Shaping a nanobody against a Leptolyngbya cupin

The target was a cupin from an unclassified Leptolyngbya, possibly a single domain of it: MKRPLLSIIPNQTVNHPFGYQYIQLICNRWLEILILAWKAGIGSRPHNHHLSINFTHVLSGQLLERKYCLSRGQLMVVSEKVIHQGQWTWTSPNEIHELVSLDDAARTLHFYFPGRLSLNSKQAS

The starting nanobody was: QVQLQESGGGLEQPGGSLRLSCATSGVYFSAYKLGWYRQAPGKQRELVATFIGLSIKKYADFVEGRFTISRDNAKNTVYLQMNGLRPEDTAVYYCHARAGGGDGYRAENYWGQGTQVTVSS

Co-folded model of the target and the binder:
């Protein structure tokens, strides 16, 4: 661990280019916590979290989650589900997924173990 | 370029059946929603049935089990099988997709030109 002290990011909303907003509440090498706000019908695009496990809780609204595998150089959908308010979803390390808000605005709480110390904090899951 | 082309509309008797087709290009596998809306004269466009993602189906309450949405991945085509037609089903039926735009920043809505369905009284 290169940074044993907790890093507290100011509570400032960041506008992601894909159209959702986020606030990074905590980010250190052990843990990262974000709150995301999604306008209706916007998505994160397929991505992974590298070595981190992600847990995501839907605070309000609902989102479609697609999970993918890479087969012969192509992304193939392996599962889809709607995550409703109050529910959780998770991804294992290197698992590829995307989230897409549906007909309503959504808010989600994201936990990463360990925290992502790269510029990937600007690429919300 | 995204294109949505409806076909299969026409005139039918009450209780009859029609199958609508929407041939798509540019959006079939990437759409978050892909399906059907309708608009009767003087009314607002309303959802009939849609895929959410690739496999989850959602129907409007007025469908009451009479319509079935399906897809053919080899042809990039979405279908609406309409059974038990009623005069109130008379409308222009539109193929609709919601997908990320080419710029990747915002989801966009895409619409076909529509196909007329008329159910005589």
């Amino acid at each position: 661990m290169k940074r044993p002290l907790l890093s507290i990011i100011p509570n400032q909303t960041v506008n992601h280019p894909f159209g959702y907003q986020y606030i990074q509440l905590i980010c250190n090498r052990w843990l990262e916590i974000l709150i995301l706000a999604w306008k209706a019908g916007i998505g994160s695009r397929p991505h992974n979290h590298h070595l981190s496990i992600n847990f995501t809780h839907v605070l309000s609204g609902q989102l479609l989650e697609r999970k993918y595998c890479l087969s012969r150089g192509q992304l193939m959908v392996v599962s889809e589900k709607v995550i409703h308010q109050g529910q959780w979803t998770w991804t294992s390390p290197n698992e590829i997924h995307e989230l897409v808000s549906l007909d309503d605005a959504a808010r989600t709480l994201h936990f990463y173990f360990p925290g992502r110390l790269s510029l990937n904090s600007k690429q919300a899951s | 370029q995204v294109q949505l082309q409806e076909s299969g509309g026409g005139l039918e008797q009450p209780g009859g059946s029609l199958r609508l087709s929407c041939a798509t290009s540019g959006v079939y596998f990437s759409a978050y929603k892909l399906g059907w809306y309708r608009q009767a004269p003087g009314k607002q466009r309303e959802l009939v049935a849609t895929f959410i993602g690739l496999s989850i189906k959602k129907y409007a309450d007025f469908v009451e089990g009479r319509f079935t949405i399906s897809r053919d991945n080899a042809k990039n085509t979405v279908y609406l099988q309409m059974n038990g037609l009623r005069p109130e089903d008379t409308a222009v039926y539109y193929c609709h997709a919601r997908a990320g735009g080419g710029d990747g920043y915002r989801a966009e809505n895409y619409w076909g030109q529509g196909t007329q369905v008329t159910v005589s009284s």

Residues are numbered sequentially along each chain, not by an antibody scheme. The target site mixed hydrophobic side chains (Leu64, Val77, Val100, Leu102) with charged ones (Arg66, Glu80, Glu98, Asp103), and included loops at Pro17 to Phe18 and Gly41 to Arg45. The nanobody's CDR1 and CDR2 loops lay across the hydrophobic residues and their charged neighbors, while CDR3 reached those two target loops. Every structure and outcome here was computed, and nothing was measured in a lab.

1. Changing serine 30 to tyrosine in CDR1 was predicted to be neutral. The serine had only grazed target Arg66, and the larger ring found no steady partner. The starting design remained the incumbent, the best design so far.

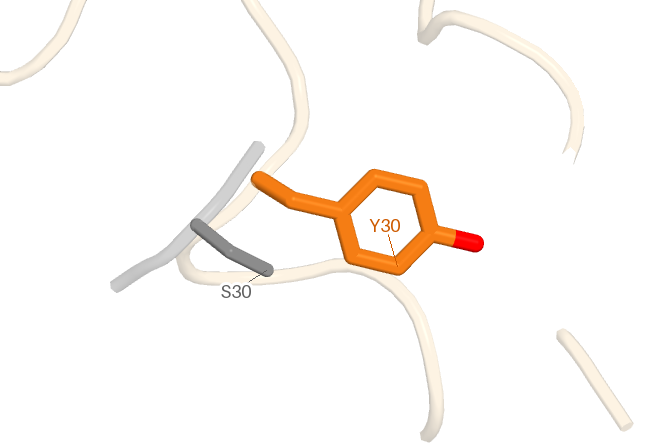
Serine 30 to tyrosine, with the old side chain gray and the new one orange; target residues, blue in close-ups, are too distant to appear here. Each close-up shows one of several predicted models, with close polar atoms joined by dashes; some don't hold up in repeat predictions, and the text doesn't count them.

2. This mutant combined serine 30 to glycine, serine 55 to histidine, lysine 58 to tyrosine and alanine 107 to proline, and predicted affinity decreased sharply. In CDR2, Ser55 had hydrogen-bonded to target Glu80, and Lys58 had formed a salt bridge with target Asp103. The mutant could not be placed reliably, and no single edit can be blamed.

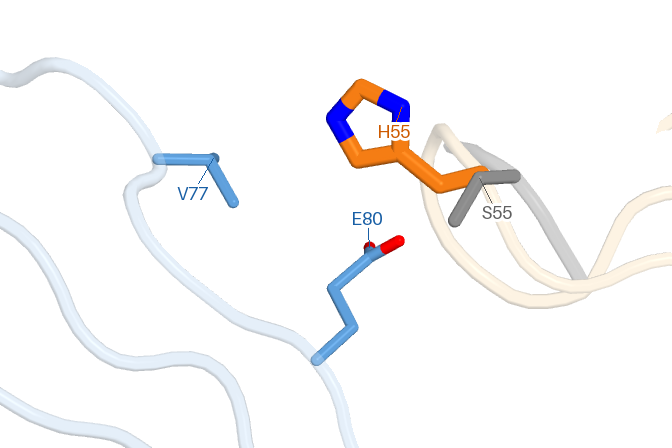
Serine 55 to histidine, beside target Val77 and Glu80.

3. Tyrosine 105 to tryptophan in CDR3 left predicted affinity about the same. The tyrosine had rested on target Pro17, whereas tryptophan lay against target Phe18 and Arg45, apparently an even trade of aromatic contacts. Tyrosine stayed.

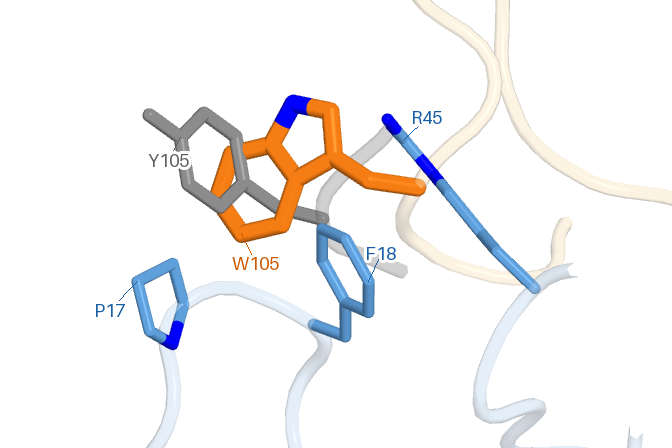
Tyrosine 105 to tryptophan, with target Pro17, Phe18 and Arg45.

4. Arginine 98 to lysine in CDR3 was predicted to be beneficial. Arginine had leaned on target Gly41. Lysine instead packed against target Leu102, hydrogen-bonded to its backbone and formed a salt bridge with target Asp103, which binder Lys58 released. The charge was unchanged, so the shorter side chain probably just fitted this loop better. This mutant became the incumbent.

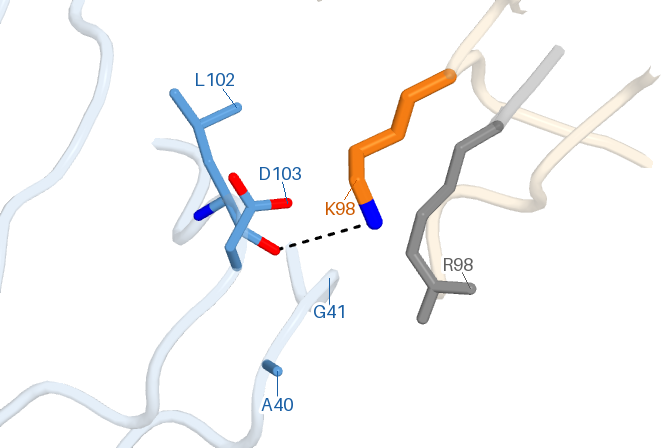
Arginine 98 to lysine, with target Ala40, Gly41, Leu102 and Asp103.

5. The binder's aspartate 103 to proline, in CDR3, was predicted to be strongly deleterious. The aspartate had merely brushed target Arg45, so lost contact hardly explains why no dependable binding mode emerged. Proline may have restricted a backbone shape that this glycine-rich loop needed.

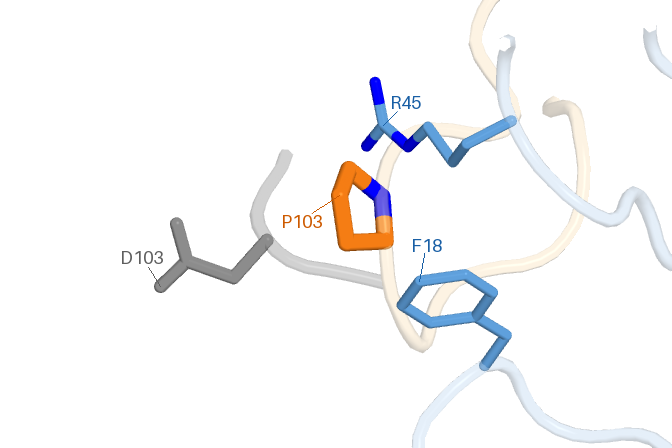
Aspartate 103 to proline, laid onto the earlier pose near target Phe18 and Arg45.

6. With tyrosine 28 to phenylalanine, phenylalanine 29 to lysine, glycine 100 to arginine and glutamate 108 to tyrosine together, predicted affinity increased. Of the new residues, only Arg100 in CDR3 engaged the target steadily. Where glycine had no partner, it formed a salt bridge with target Glu98, though close to the like charge of target Arg45. The gain cannot be assigned to one edit, and all four entered the incumbent.

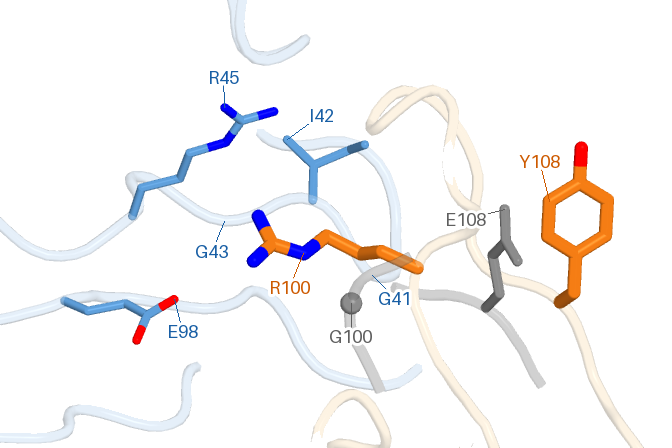
Glycine 100 to arginine and glutamate 108 to tyrosine, with target Gly41 to Gly43, Arg45 and Glu98.

7. Alanine 107 to glycine in CDR3 decreased predicted affinity. Alanine had sat against target Gly41, while glycine only skimmed that residue and neighboring Ala40. Removing the methyl group probably cost packing and may have loosened the loop.

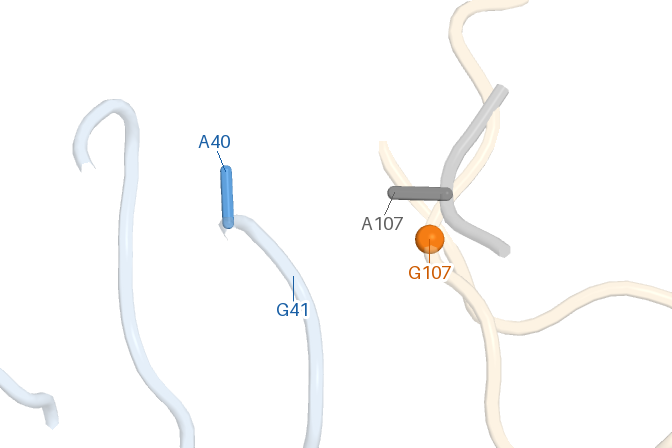
Alanine 107 to glycine, facing target Ala40 and Gly41.

8. Serine 55 to glutamine in CDR2 made no clear difference to predicted affinity. Serine's hydrogen bonds to target Glu80 gave way to a faint contact, while CDR1 gained contacts with target Leu64 and Arg66. Either those bonds mattered little or the gains offset them. The incumbent stood.

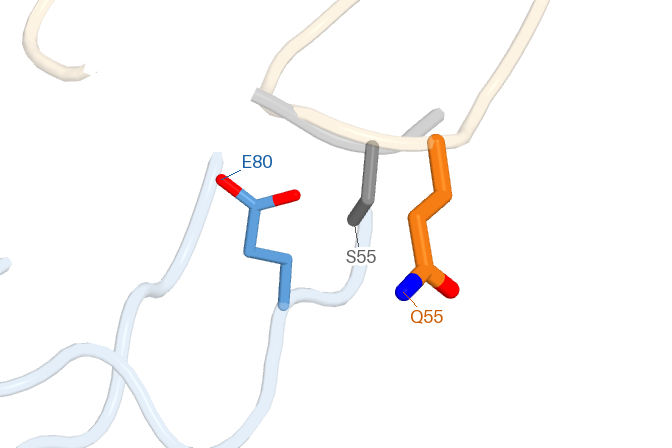
Serine 55 to glutamine, next to target Glu80.

9. Taking binder arginine 100 to tyrosine brought a large decrease in predicted affinity. The ring packed against target Gly43 and Arg45 and hydrogen-bonded to the latter, but the salt bridge to target Glu98 disappeared. Binder Tyr32 also left target Leu102, and binder Lys98 lost its bridge to target Asp103. Accommodating a rigid ring may have disturbed the wider interface.

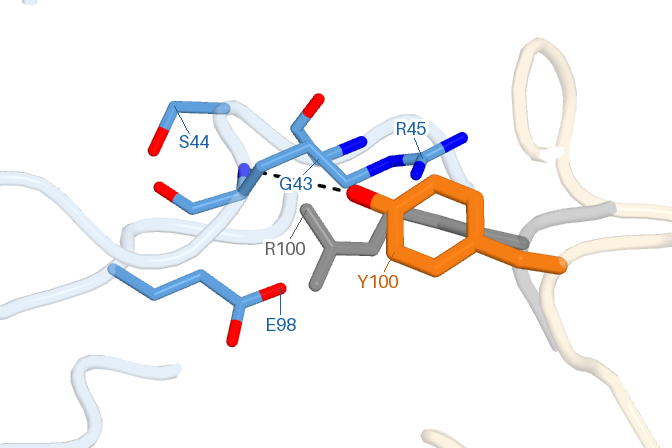
Arginine 100 to tyrosine, with the old binder laid onto the new pose near target Gly43, Ser44, Arg45 and Glu98.

10. Glycine 53 to lysine in CDR2 was predicted to be highly deleterious. The glycine had lightly touched target Leu64, Arg66 and Glu80, and the mutant had no convincing placement. There was probably too little room for a long side chain, particularly a positive one beside that arginine.

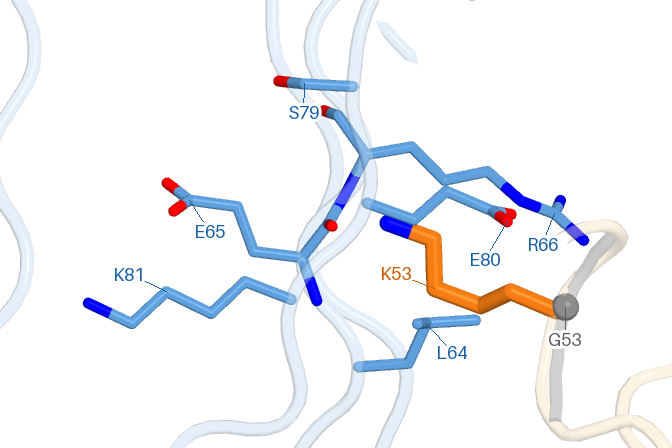
Glycine 53 to lysine, laid onto the earlier pose among target residues including Leu64, Arg66 and Glu80.

11. After the CDR2 edit isoleucine 52 to histidine, predicted affinity decreased. Histidine kept the packing against target Leu102 and added a hydrogen bond to target Asp103, but binder Lys98 lost its salt bridge there and binder Tyr32 changed partners. A polar ring may suit this leucine-lined spot less well than a hydrophobic chain.

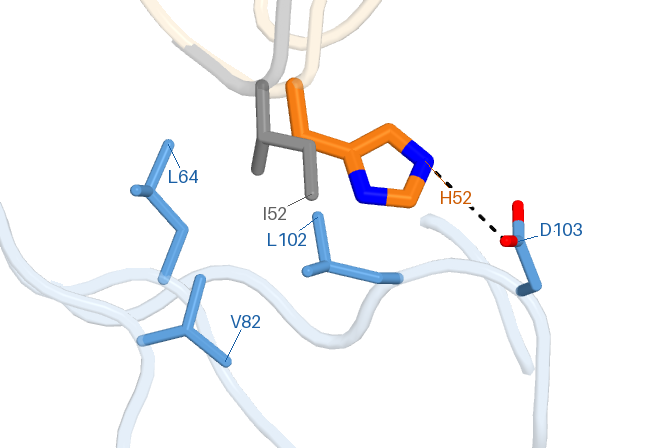
Isoleucine 52 to histidine, with target Leu64, Val82, Leu102 and Asp103.

12. Isoleucine 52 to leucine, serine 55 to lysine, arginine 106 to leucine and alanine 107 to aspartate were jointly predicted to be severely deleterious. The original residues had contacted target Leu102, Glu80, Ile42 (faintly) and Gly41, respectively. Putting a charge where alanine had packed could have hurt, but with four edits and no trustworthy complex, the cause stayed unresolved.

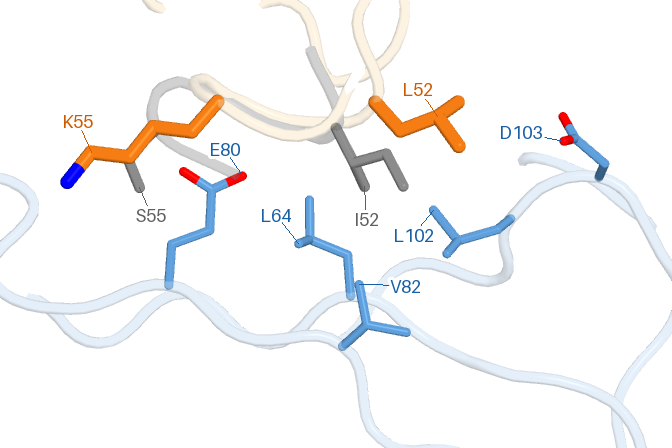
Isoleucine 52 to leucine and serine 55 to lysine, with target Leu64, Glu80, Val82, Leu102 and Asp103.

13. A mutant carrying alanine 31 to serine, tyrosine 32 to valine, lysine 33 to leucine and alanine 107 to serine was predicted to be neutral. In CDR1, valine retained tyrosine's contact with target Val100 and reached Leu64. Binder Ser107 stayed against target Gly41 and hydrogen-bonded to the Ala40 backbone. Both salt bridges to target Asp103 vanished, so gains may have balanced losses. None of these edits was kept.

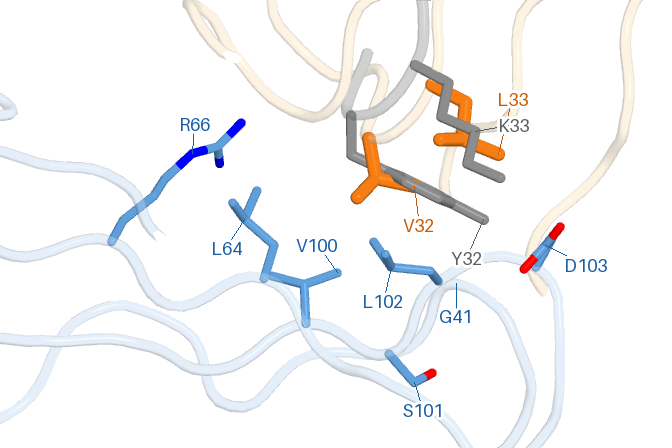
Tyrosine 32 to valine and lysine 33 to leucine, with target residues including Leu64, Val100, Leu102 and Asp103.

14. Binder arginine 100 to serine left predicted affinity essentially level, and arginine stayed. Serine replaced the salt bridge to target Glu98 with a hydrogen bond to the backbone of target Gly41, and both bridges to target Asp103 were lost too. These charge pairs therefore seemed replaceable, suggesting that tyrosine's problem at this position had been its shape.

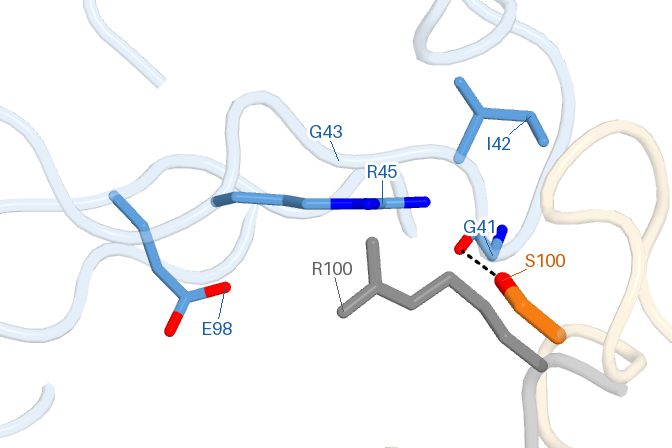
Arginine 100 to serine, with target Gly41 to Gly43, Arg45 and Glu98.

15. Alanine 107 to leucine in CDR3 increased predicted affinity. Leucine kept alanine's packing against target Gly41, shared a backbone hydrogen bond with it and extended to target Val100. Binder Tyr32 shifted from target Gly41 to Leu64, Arg66 and a hydrogen bond with Glu98. The longer hydrophobic side chain plausibly filled space that alanine had left open, and the edit was kept.

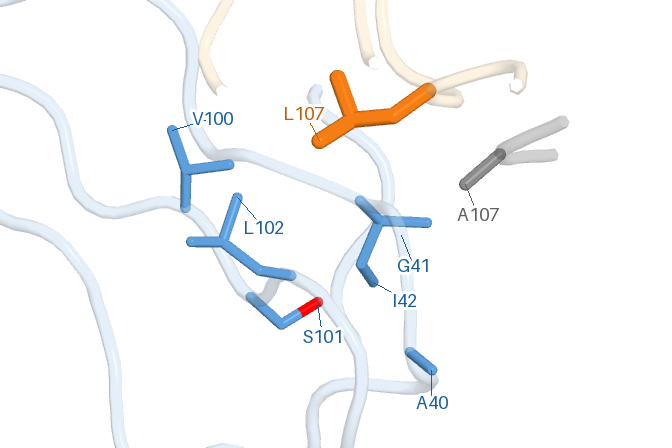
Alanine 107 to leucine, with target Ala40 to Ile42 and Val100 to Leu102.

Mutant 15 was the best design overall: QVQLQESGGGLEQPGGSLRLSCATSGVFKSAYKLGWYRQAPGKQRELVATFIGLSIKKYADFVEGRFTISRDNAKNTVYLQMNGLRPEDTAVYYCHAKARGGDGYRLYNYWGQGTQVTVSS

It carried tyrosine 28 to phenylalanine, phenylalanine 29 to lysine, arginine 98 to lysine, glycine 100 to arginine, alanine 107 to leucine and glutamate 108 to tyrosine. Its predicted affinity was far above the starting design's, although confidence in the modelled interface was moderate.

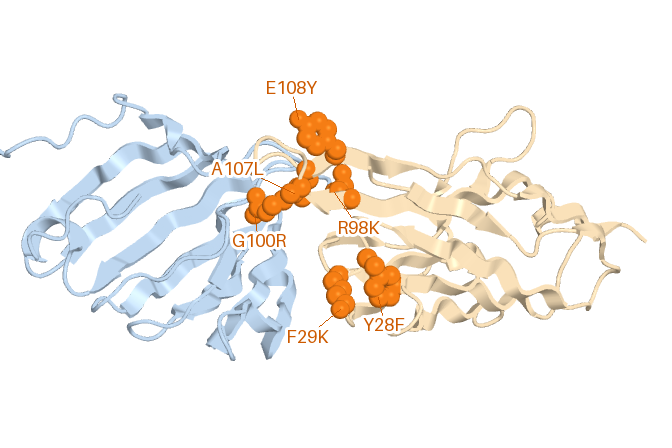
The final complex, with the target pale blue, the binder pale orange and side chains that differ from the start as orange spheres.

The predictions favored covering the target's hydrophobic residues: binder Tyr32 on Leu64 and Val100, Ile52 on Leu64, Leu54 on Val77, and Leu107 spanning Gly41 and Val100. At binder position 107, leucine beat alanine, which beat glycine. Either aromatic residue tried at binder position 105 served near target Phe18. Backbone hydrogen bonds from binder residues 31, 54, 105 and 107 reached target Arg66, Glu80, Gly43 and Gly41, respectively.

Among the binder's charged positions, the predictions preferred lysine to arginine at 98, where it joined Lys33 against target Leu102 and Asp103, though those salt bridges did not appear indispensable. Binder position 100 accepted arginine or serine. The predictions argued against tyrosine there, and against histidine at 52, lysine in place of Gly53 and proline at 103.